# Nanobody substitutions against a bacterial DUF1937 protein

Target, a bacterial DUF1937 domain-containing protein: MKIYLACPYSHKDYSVCEYRVDIADKIAGILMKAGHVVFSPLSHSHPISKVLKGVSHLDHNFWLAQDLPILVEWADKMIIVCAPGWTESFGIHIEKVNADEFGIPVEHLYWNKIEEMLKENG

Starting nanobody (VHH): EVQLLESGGGLVQPGGSLRLSCAASGRTSNIKAMGWFRQAPGKGREFVATIRLKNGKTYYGDSVKGRFTISRDNSKNTAYLQMNSLRAEDTAVYYCAAPGFKTTGGVPIIEFKYWGQGTQVTVSS

Folding the sequences together gives this model.
């Protein structure tokens, strides 16, 4: 399947942002090994944000403008990585709004399943 | 063009209640949802609650679930946020927001395009 992998990112502590990217990278890799085609916005945007001048890594609208066309035109479904803080995520909320509007199925990958997946592929 | 106007903020004691209102004006026919975000000092803007205007379906952040209730009055193009059992950590500027369509790379997408000016909620003993 063509999967859009949504994951919370923004935090005042940059180390938490990096931890969230690490989770996204690992889950994306597991899904790729299972035969899916995966777009992970965090895995795509985070390395770019390190080298891009003049745009904050926290500029939600800038980064979502890259991600949302892929969600609405490319994805078969969105999977939400339900890491702690995901319900308050600005980015995940707007991604869900788009998925609902454009008929993209949404699946929640809850934390207990995430932990299980990471152990089984370790 | 849509304009959002918040009201109802203020100072309240812990355990108290406030009701925020957000009135939408202008070309409101294209608004399918209204919601609330908040920003505390030193923090990023976080999602609080949203309501789909057509069917009344609601979503809440976990930090407010069970304490806050979002509702709507479509005849007035207004959303309400009833905030009960307020805590010090609820202190923030509360922003009303509504999504709008934008075309990016030839693709129609939704972004939060319309924002109110913000209303301060302070929970202090």
């Amino acid at each position: 399947m063509k999967i859009y992998l949504a994951c919370p990112y923004s935090h005042k502590d940059y180390s938490v942002c990096e931890y969230r990217v690490d989770i996204a990278d690992k889950i994306a890799g597991i899904l790729m090994k299972a035969g899916h085609v995966v777009f992970s916005p965090l895995s795509h945007s985070h390395p770019i944000s390190k080298v891009l001048k003049g745009v904050s890594h926290l500029d939600h609208n800038f980064w979502l403008a890259q991600d949302l066309p892929i969600l609405v035109e490319w994805a078969d479904k969105m999977i939400i990585v339900c890491a702690p803080g995901w319900t308050e995520s600005f980015g995940i909320h707007i991604e869900k709004v788009n998925a609902d509007e454009f008929g993209i199925p949404v699946e929640h990958l809850y934390w207990n399943k995430i932990e299980e997946m990471l152990k089984e592929n370790g | 063009e849509v304009q959002l106007l918040e009201s109802g903020g203020g100072l309240v004691q812990p355990g108290g209640s406030l009701r925020l209102s957000c009135a939408a004006s202008g070309r409101t026919s294209n608004i399918k949802a209204m919601g609330w975000f908040r920003q505390a000092p030193g923090k990023g803007r976080e999602f609080v609650a949203t309501i789909r205007l057509k069917n009344g379906k609601t979503y809440y952040g976990d930090s407010v679930k069970g304490r806050f209730t979002i509702s709507r009055d479509n005849s007035k193009n207004t959303a309400y946020l009833q905030m009960n059992s307020l805590r010090a950590e609820d202190t923030a500027v509360y922003y009303c927001a509504a999504p709008g369509f934008k075309t990016t790379g030839g693709v129609p997408i939704i972004e939060f395009k319309y924002w109110g000016q913000g209303t301060q909620v302070t929970v202090s003993s």

The target site is mostly helical. The nanobody's CDR3 lies across a largely nonpolar surface that includes target Leu68, Pro69, Ile94, Val97 and Phe102, while its framework meets Thr87, Glu88, Phe90 and His93. Acidic Asp100 and Glu101 sit alongside.

All structures and outcomes here are computed predictions, not laboratory measurements. Numbering runs sequentially along each chain, without an antibody scheme. Each trial alters the parent sequence, meaning the best binder design so far.

## Trial 1: K32R/G105N/K113D

Binder Lys32, in CDR1, forms a salt bridge with target Glu101, while Gly105 and Lys113 in CDR3 have no steady contacts. These substitutions send predicted binding down against the parent sequence. The variant has no reliable placement on the target. Arginine keeps the positive charge, so the original contacts do not explain the loss.

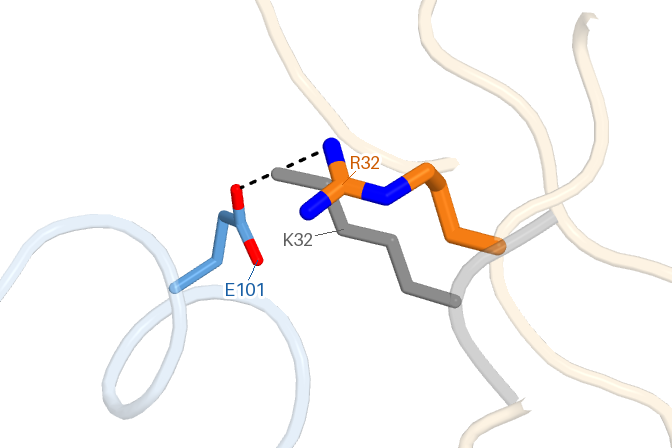
K32R beside target Glu101, with the old side chain gray, the new one orange and target residues blue. The close-ups each come from a single predicted structure, whose polar contacts are dashed; the discussion ignores those that don't recur across predictions.

## Trial 2: T104A/P108G/I110K

In CDR3, Thr104 rests on target Ala65 and Pro69, and Pro108 on Phe102. Binder Ile110 lies against target Val97, Glu101 and Phe102, with a backbone hydrogen bond to Asn98. With these substitutions in place, predicted binding falls sharply, and the pose is uncertain. Lysine may put charge on a nonpolar patch while glycine loosens the loop.

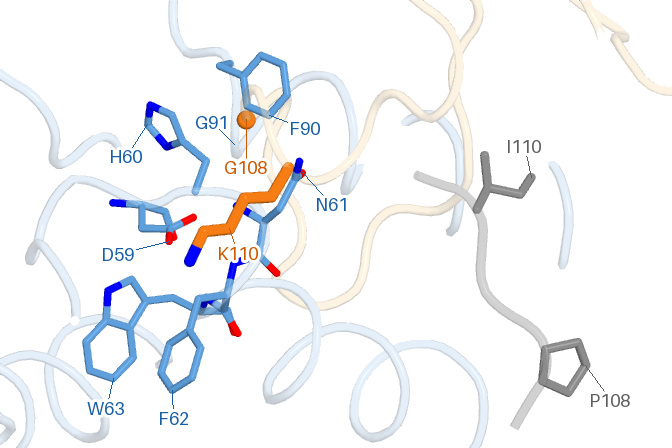
I110K and P108G overlaid on the parent pose, near target His60, Asn61, Trp63 and Phe90.

## Trial 3: T50K/R52L/F112W

In CDR2, Thr50 touches target His93 and Arg52 grazes Asp100. CDR3 Phe112 sits against target His93 and Ile94. Predicted binding is diminished in this mutant, and no dependable complex emerges. Lysine and tryptophan could crowd target His93, and leucine removes a positive charge near an acidic residue.

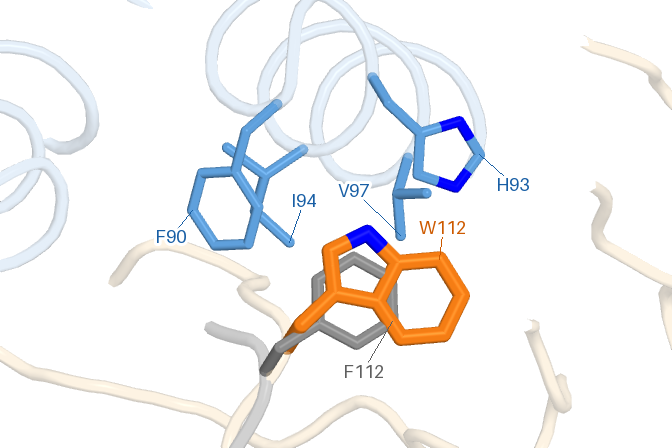
F112W overlaid on the parent pose, with target Phe90, His93, Ile94 and Val97.

## Trial 4: T50N/V107A/F112Y

Binder Thr50 and Phe112 both meet target His93, and CDR3 Val107 contacts target Pro69 and Glu73. The result is a worse predicted binder, with its position unresolved. Alanine offers less surface for packing, and tyrosine's hydroxyl may be awkward near target Ile94.

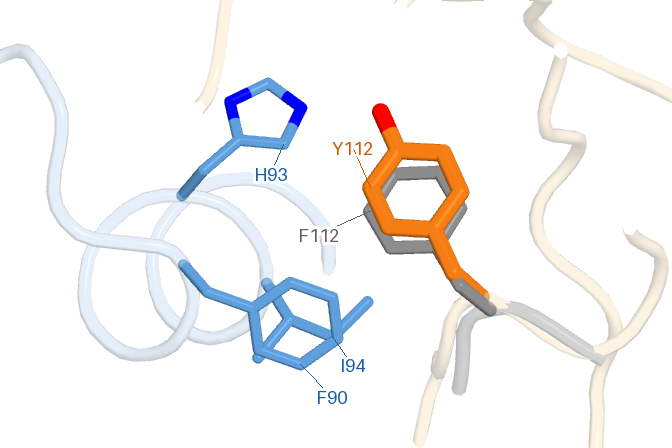
F112Y overlaid on the parent pose, with target Phe90, His93 and Ile94.

## Trial 5: T104E/I110K/F112S

Binder Thr104 touches target Ala65 and Pro69, while Ile110 and Phe112 cover the patch around target Ile94, Val97 and Phe102. The combination is predicted to be unfavorable for binding. No trustworthy pose results, plausibly because charged or small polar side chains replace hydrophobic packing.

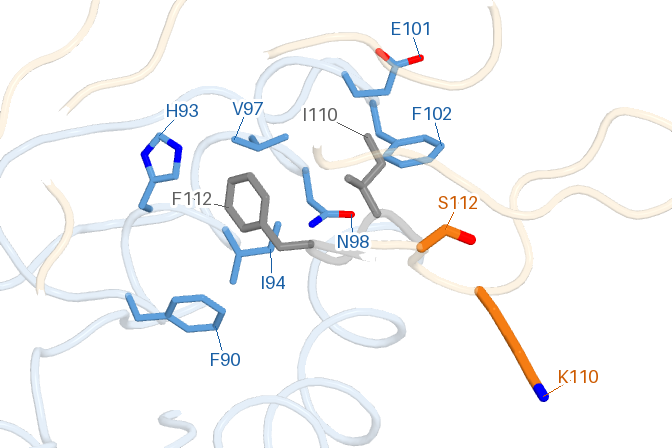
I110K and F112S overlaid on the parent pose, with target His93, Ile94, Val97 and Phe102.

## Trial 6: F101L/I110A/E111Y

In CDR3, Phe101 and Ile110 both lean on target Glu101 and Phe102, and Glu111 brushes Ile94. Relative to the parent sequence, the set is predicted to be detrimental to binding. Its contacts cannot be assigned reliably, but shrinking both residues that cover target Phe102 may leave a gap.

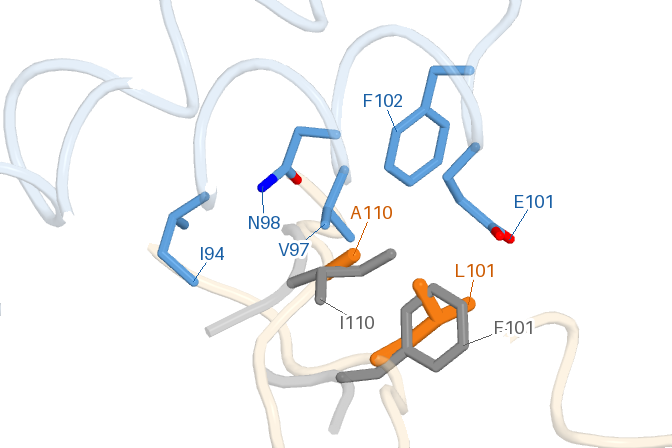
I110A and F101L, with target Ile94, Val97, Asn98, Glu101 and Phe102.

## Trial 7: T50V/V107S/I110V

Binder Thr50 contacts target His93, Val107 contacts Pro69 and Glu73, and Ile110 contacts Val97, Glu101 and Phe102. Predicted binding is far down on the parent sequence, and the model finds no convincing arrangement. Serine and the shorter valine both trim nonpolar surface from CDR3, and these small losses may add up.

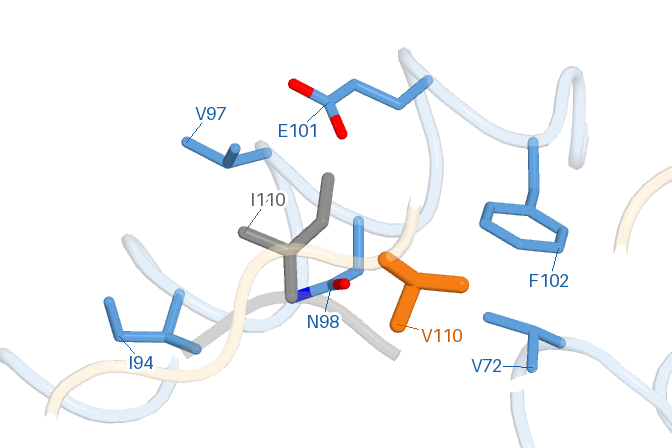
I110V, with target Val72, Val97, Asn98, Glu101 and Phe102.

## Trial 8: Y59W/V107L/F112L

CDR2 Tyr59 only skims target Lys96. Binder Val107 meets target Pro69 and Glu73, and Phe112 meets His93 and Ile94. With these substitutions, predicted binding falls and the docking is doubtful. All the new side chains are hydrophobic, which suggests that shape matters as well as nonpolar character.

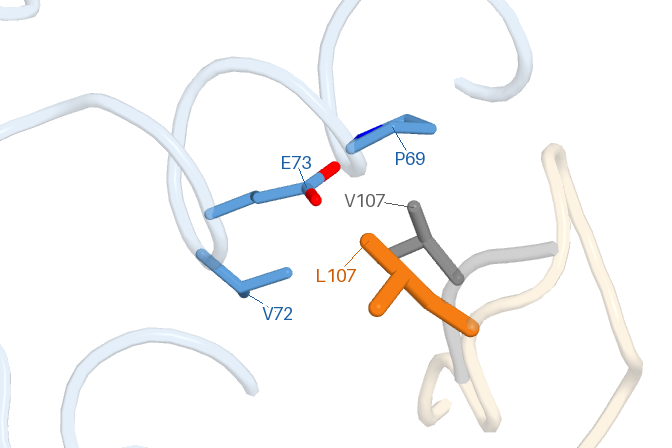
V107L, with target Pro69, Val72 and Glu73.

## Trial 9: K32Y/Y59L/F112H

Binder Lys32 pairs with target Glu101, Tyr59 lies at the edge of Lys96, and Phe112 rests on His93 and Ile94. The mutant's predicted binding is diminished, with no well-defined pose. Tyrosine cannot form the salt bridge, and histidine may be too polar a partner for target Ile94.

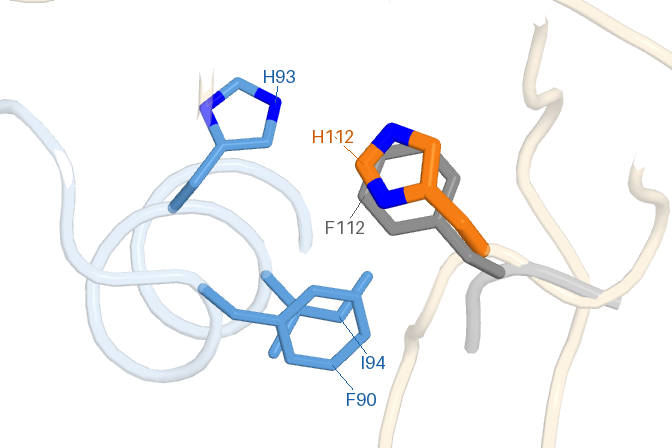
F112H overlaid on the parent pose, with target Phe90, His93 and Ile94.

## Trial 10: V107S/I109E/I110S

Binder Val107 and Ile109 flank target Pro69, with Ile109 also reaching Leu68, and Ile110 covers target Val97 and Phe102. This variant is a much worse predicted binder and cannot be placed with confidence. Making the whole stretch polar probably strips away CDR3's hydrophobic contact surface.

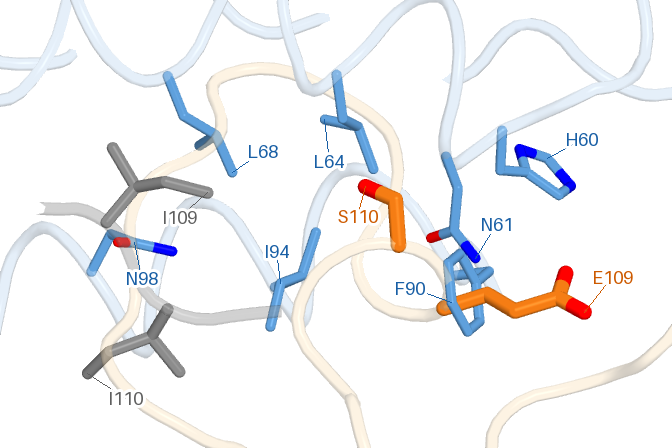
I110S and I109E overlaid on the parent pose, with target Asn61, Leu68, Phe90 and Ile94.

## Trial 11: P99L/T104Y/E111T

In CDR3, Pro99 has no steady contact, Thr104 touches target Ala65 and Pro69, and Glu111 grazes Ile94. The combination is predicted to be favorable for binding and becomes the parent sequence.

Binder Leu99 now packs against target Ile94 and Val97. Tyr104 keeps target Ala65, gives up Pro69 and hydrogen-bonds to Gln66, while Thr111 just reaches Asn61. Elsewhere, binder Phe47, Arg52 and Tyr59 gain contacts with target Phe90, Val97 and His93, respectively. Binder Glu46 leaves the like-charged target Glu88, and Phe47 loses its backbone bond to that residue. Better coverage of the nonpolar patch is a plausible cause, though no substitution is tested alone.

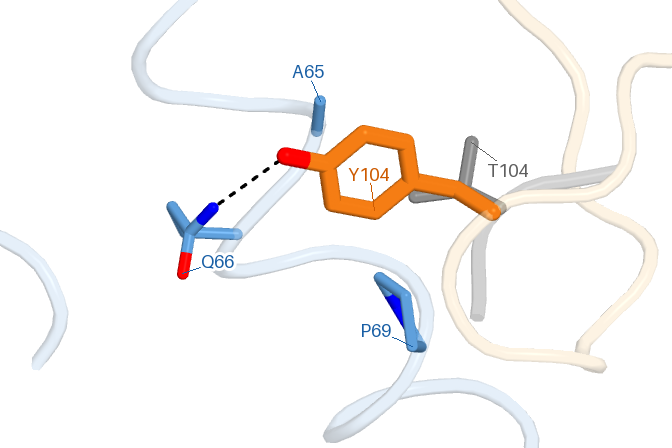
T104Y, with target Ala65, Gln66 and Pro69.

## Trial 12: L53V/G105N/F112I

CDR2 Leu53 and CDR3 Gly105 have no steady contacts, and Phe112 now lies against target Phe90 and Ile94. The set is predicted to be strongly beneficial for binding, and it is carried forward.

Binder Ile112 keeps both partners, while Val53 and Asn105 make no lasting contact. Binder Glu46 and Phe47 settle against target Glu88, restoring the backbone bond. The Lys32 salt bridge disappears, as do the contacts of binder Phe47 with target Phe90 and binder Arg52 with target Val97. Compact isoleucine may let the framework seat better, but the other substitutions could act through loop shape.

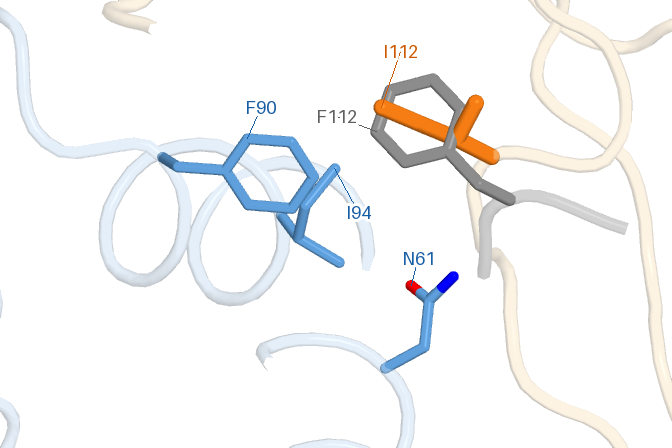
F112I, with target Asn61, Phe90 and Ile94.

## Trial 13: Y59H/P108N/I112L

Binder Tyr59 now packs against target His93 and Val97 and hydrogen-bonds to Asp100. Pro108 brushes target Val72 and Phe102, and Ile112 contacts Phe90 and Ile94. The substitutions take predicted binding down, so the parent sequence stays.

Binder His59 hydrogen-bonds to target His93 but loses Val97 and Asp100. Asn108 remains peripheral, and Leu112 trades target Ile94 for Asn61. The contacts of binder Glu46 and Phe47 with target Glu88 vanish, while those lost in trial 12 return. Leucine's different branching may undo the seating seen with isoleucine.

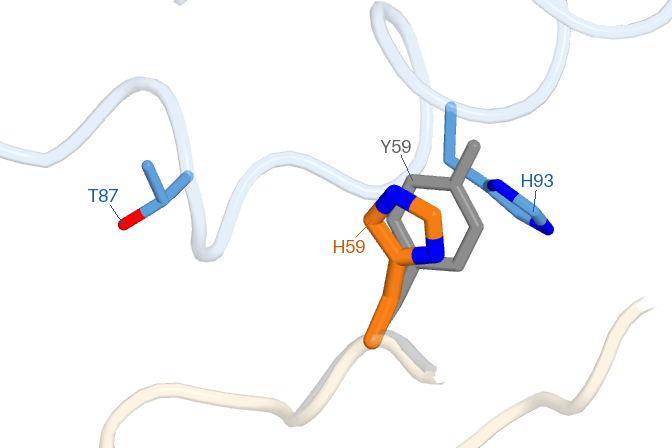
Y59H with the parent overlaid on the variant's pose, beside target Thr87 and His93.

## Trial 14: Y104P/V107S/I110V

Binder Tyr104 contacts target Ala65 and Gln66, Val107 contacts Pro69 and Glu73, and Ile110 contacts Val97, Asn98 and Glu101. With these substitutions in place, predicted binding falls.

Binder Pro104 only grazes target Pro69, and Ser107 leaves Pro69 while hydrogen-bonding to Glu73. Val110 retains isoleucine's contacts. Binder Pro108 gains packing with target Phe102, and Tyr59 loses Val97. The reduced hold on the helix around target Ala65 and Pro69 is the likeliest cost.

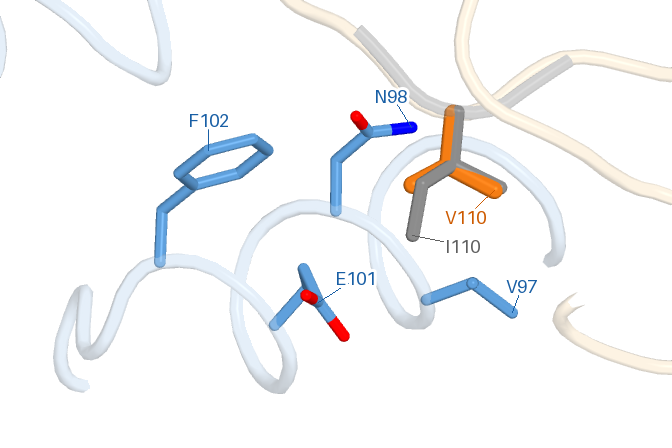
I110V, with target Val97, Asn98, Glu101 and Phe102.

## Trial 15: R52F/Y59K/I110E

Binder Arg52 now forms salt bridges with target Asp100 and Glu101. Tyr59 contacts target His93, Val97 and Asp100, and Ile110 lies against Val97 and Glu101. Predicted binding is greatly diminished in this mutant, and no credible pose remains. Phenylalanine cannot make the salt bridges, and glutamate probably puts a repelling charge beside target Glu101.

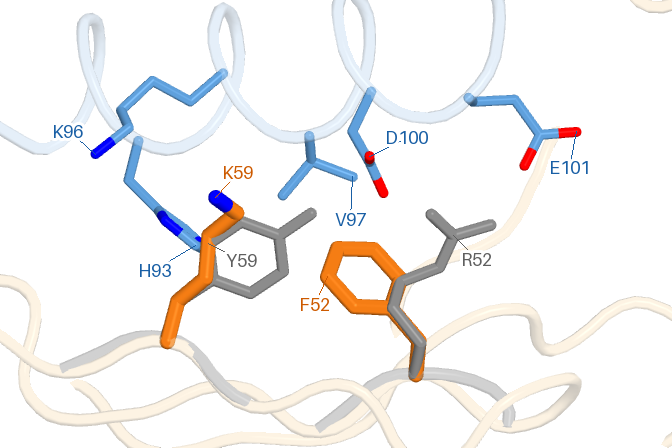
Y59K and R52F overlaid on the parent pose, with target His93, Lys96, Val97, Asp100 and Glu101.

## Trial 16: T50I/Y59Q/P108E

Binder Thr50 hydrogen-bonds to target His93, Tyr59 spans His93, Val97 and Asp100, and Pro108 skims Val72 and Phe102. The substitutions bring essentially no change in predicted binding, and the parent sequence is kept.

Binder Ile50 leaves target His93 and just reaches Val97. Gln59 takes over the hydrogen bond to target His93 and rests on Lys96, while Glu108 stays peripheral. Binder Arg52 and Leu99 gain packing with target Val97 and Ile94, respectively. The gains may simply offset the losses.

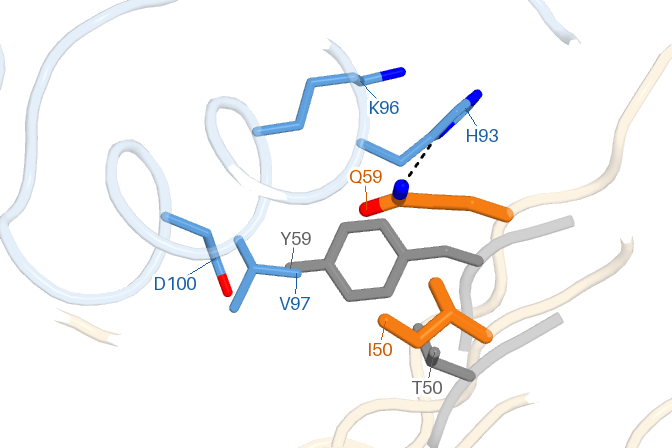
Y59Q and T50I, with target His93, Lys96, Val97 and Asp100.

## Trial 17: K32R/G100E/K113D

Binder Lys32, Gly100 and Lys113 have no steady target contacts in the parent sequence. The combination is predicted to be favorable for binding and is adopted.

Binder Arg32 forms a salt bridge with target Glu101, Glu100 makes no steady contact, and Asp113 brushes target Asn61. Binder Leu99, Val107 and Pro108 gain packing with target Ile94, Val72 and Phe102, respectively, while Phe101 loses target Glu101. The restored bridge and closer CDR3 packing may account for the gain. K32R and K113D also appear in the unfavorable trial 1, so their effect seems to depend on the surrounding sequence.

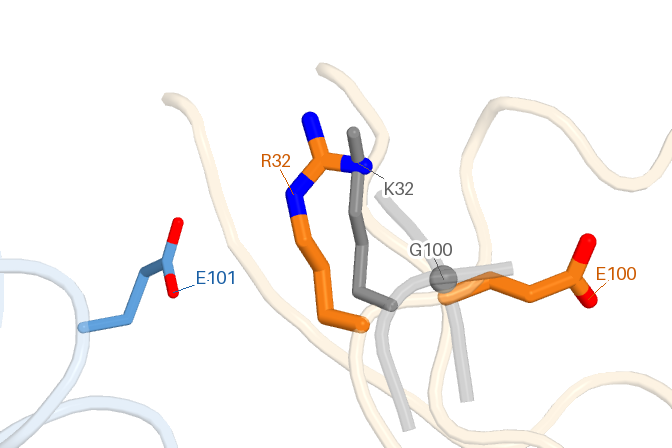
K32R and G100E, with target Glu101.

## The best design

The best design combines the substitutions of trials 11, 12 and 17. Its interface is confidently modelled, and it is predicted to bind far better than the starting nanobody.

Final sequence: EVQLLESGGGLVQPGGSLRLSCAASGRTSNIRAMGWFRQAPGKGREFVATIRVKNGKTYYGDSVKGRFTISRDNSKNTAYLQMNSLRAEDTAVYYCAALEFKTYNGVPIITIDYWGQGTQVTVSS

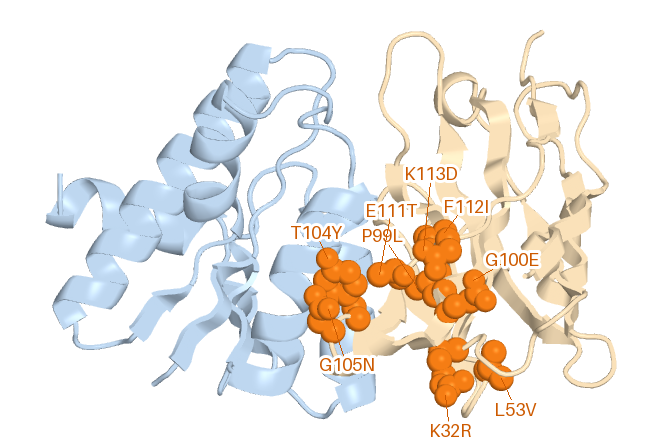
The final complex, with the target pale blue, the binder pale orange and side chains that differ from the start as orange spheres.

## What the target favors

The predictions favor a hydrophobic CDR3. Binder Leu99 and Ile112 cover target Ile94, with Ile112 also meeting Phe90. Ile110 and Phe101 cover target Phe102, Val107 and Ile109 enclose Pro69, and Tyr104 rests on Ala65. Among the residues tried at binder position 112, only isoleucine appears in an improved variant.

Positive charge suits the target's acidic edge, where binder Arg32, Arg52, Lys54 and Lys57 form salt bridges with Asp100 or Glu101. Target His93 appears to favor a hydrogen-bond partner, from either Thr50 or Gln59. In the framework, Phe37 and Trp115 cover target Phe90, while Phe47, Asp62 and Ser63 hydrogen-bond to the Thr87–Glu88 segment.

The predictions argue against charged or smaller residues at binder positions 109 and 110, replacing Val107, or losing Arg52. Since every trial combines substitutions, these preferences remain inferences about individual positions.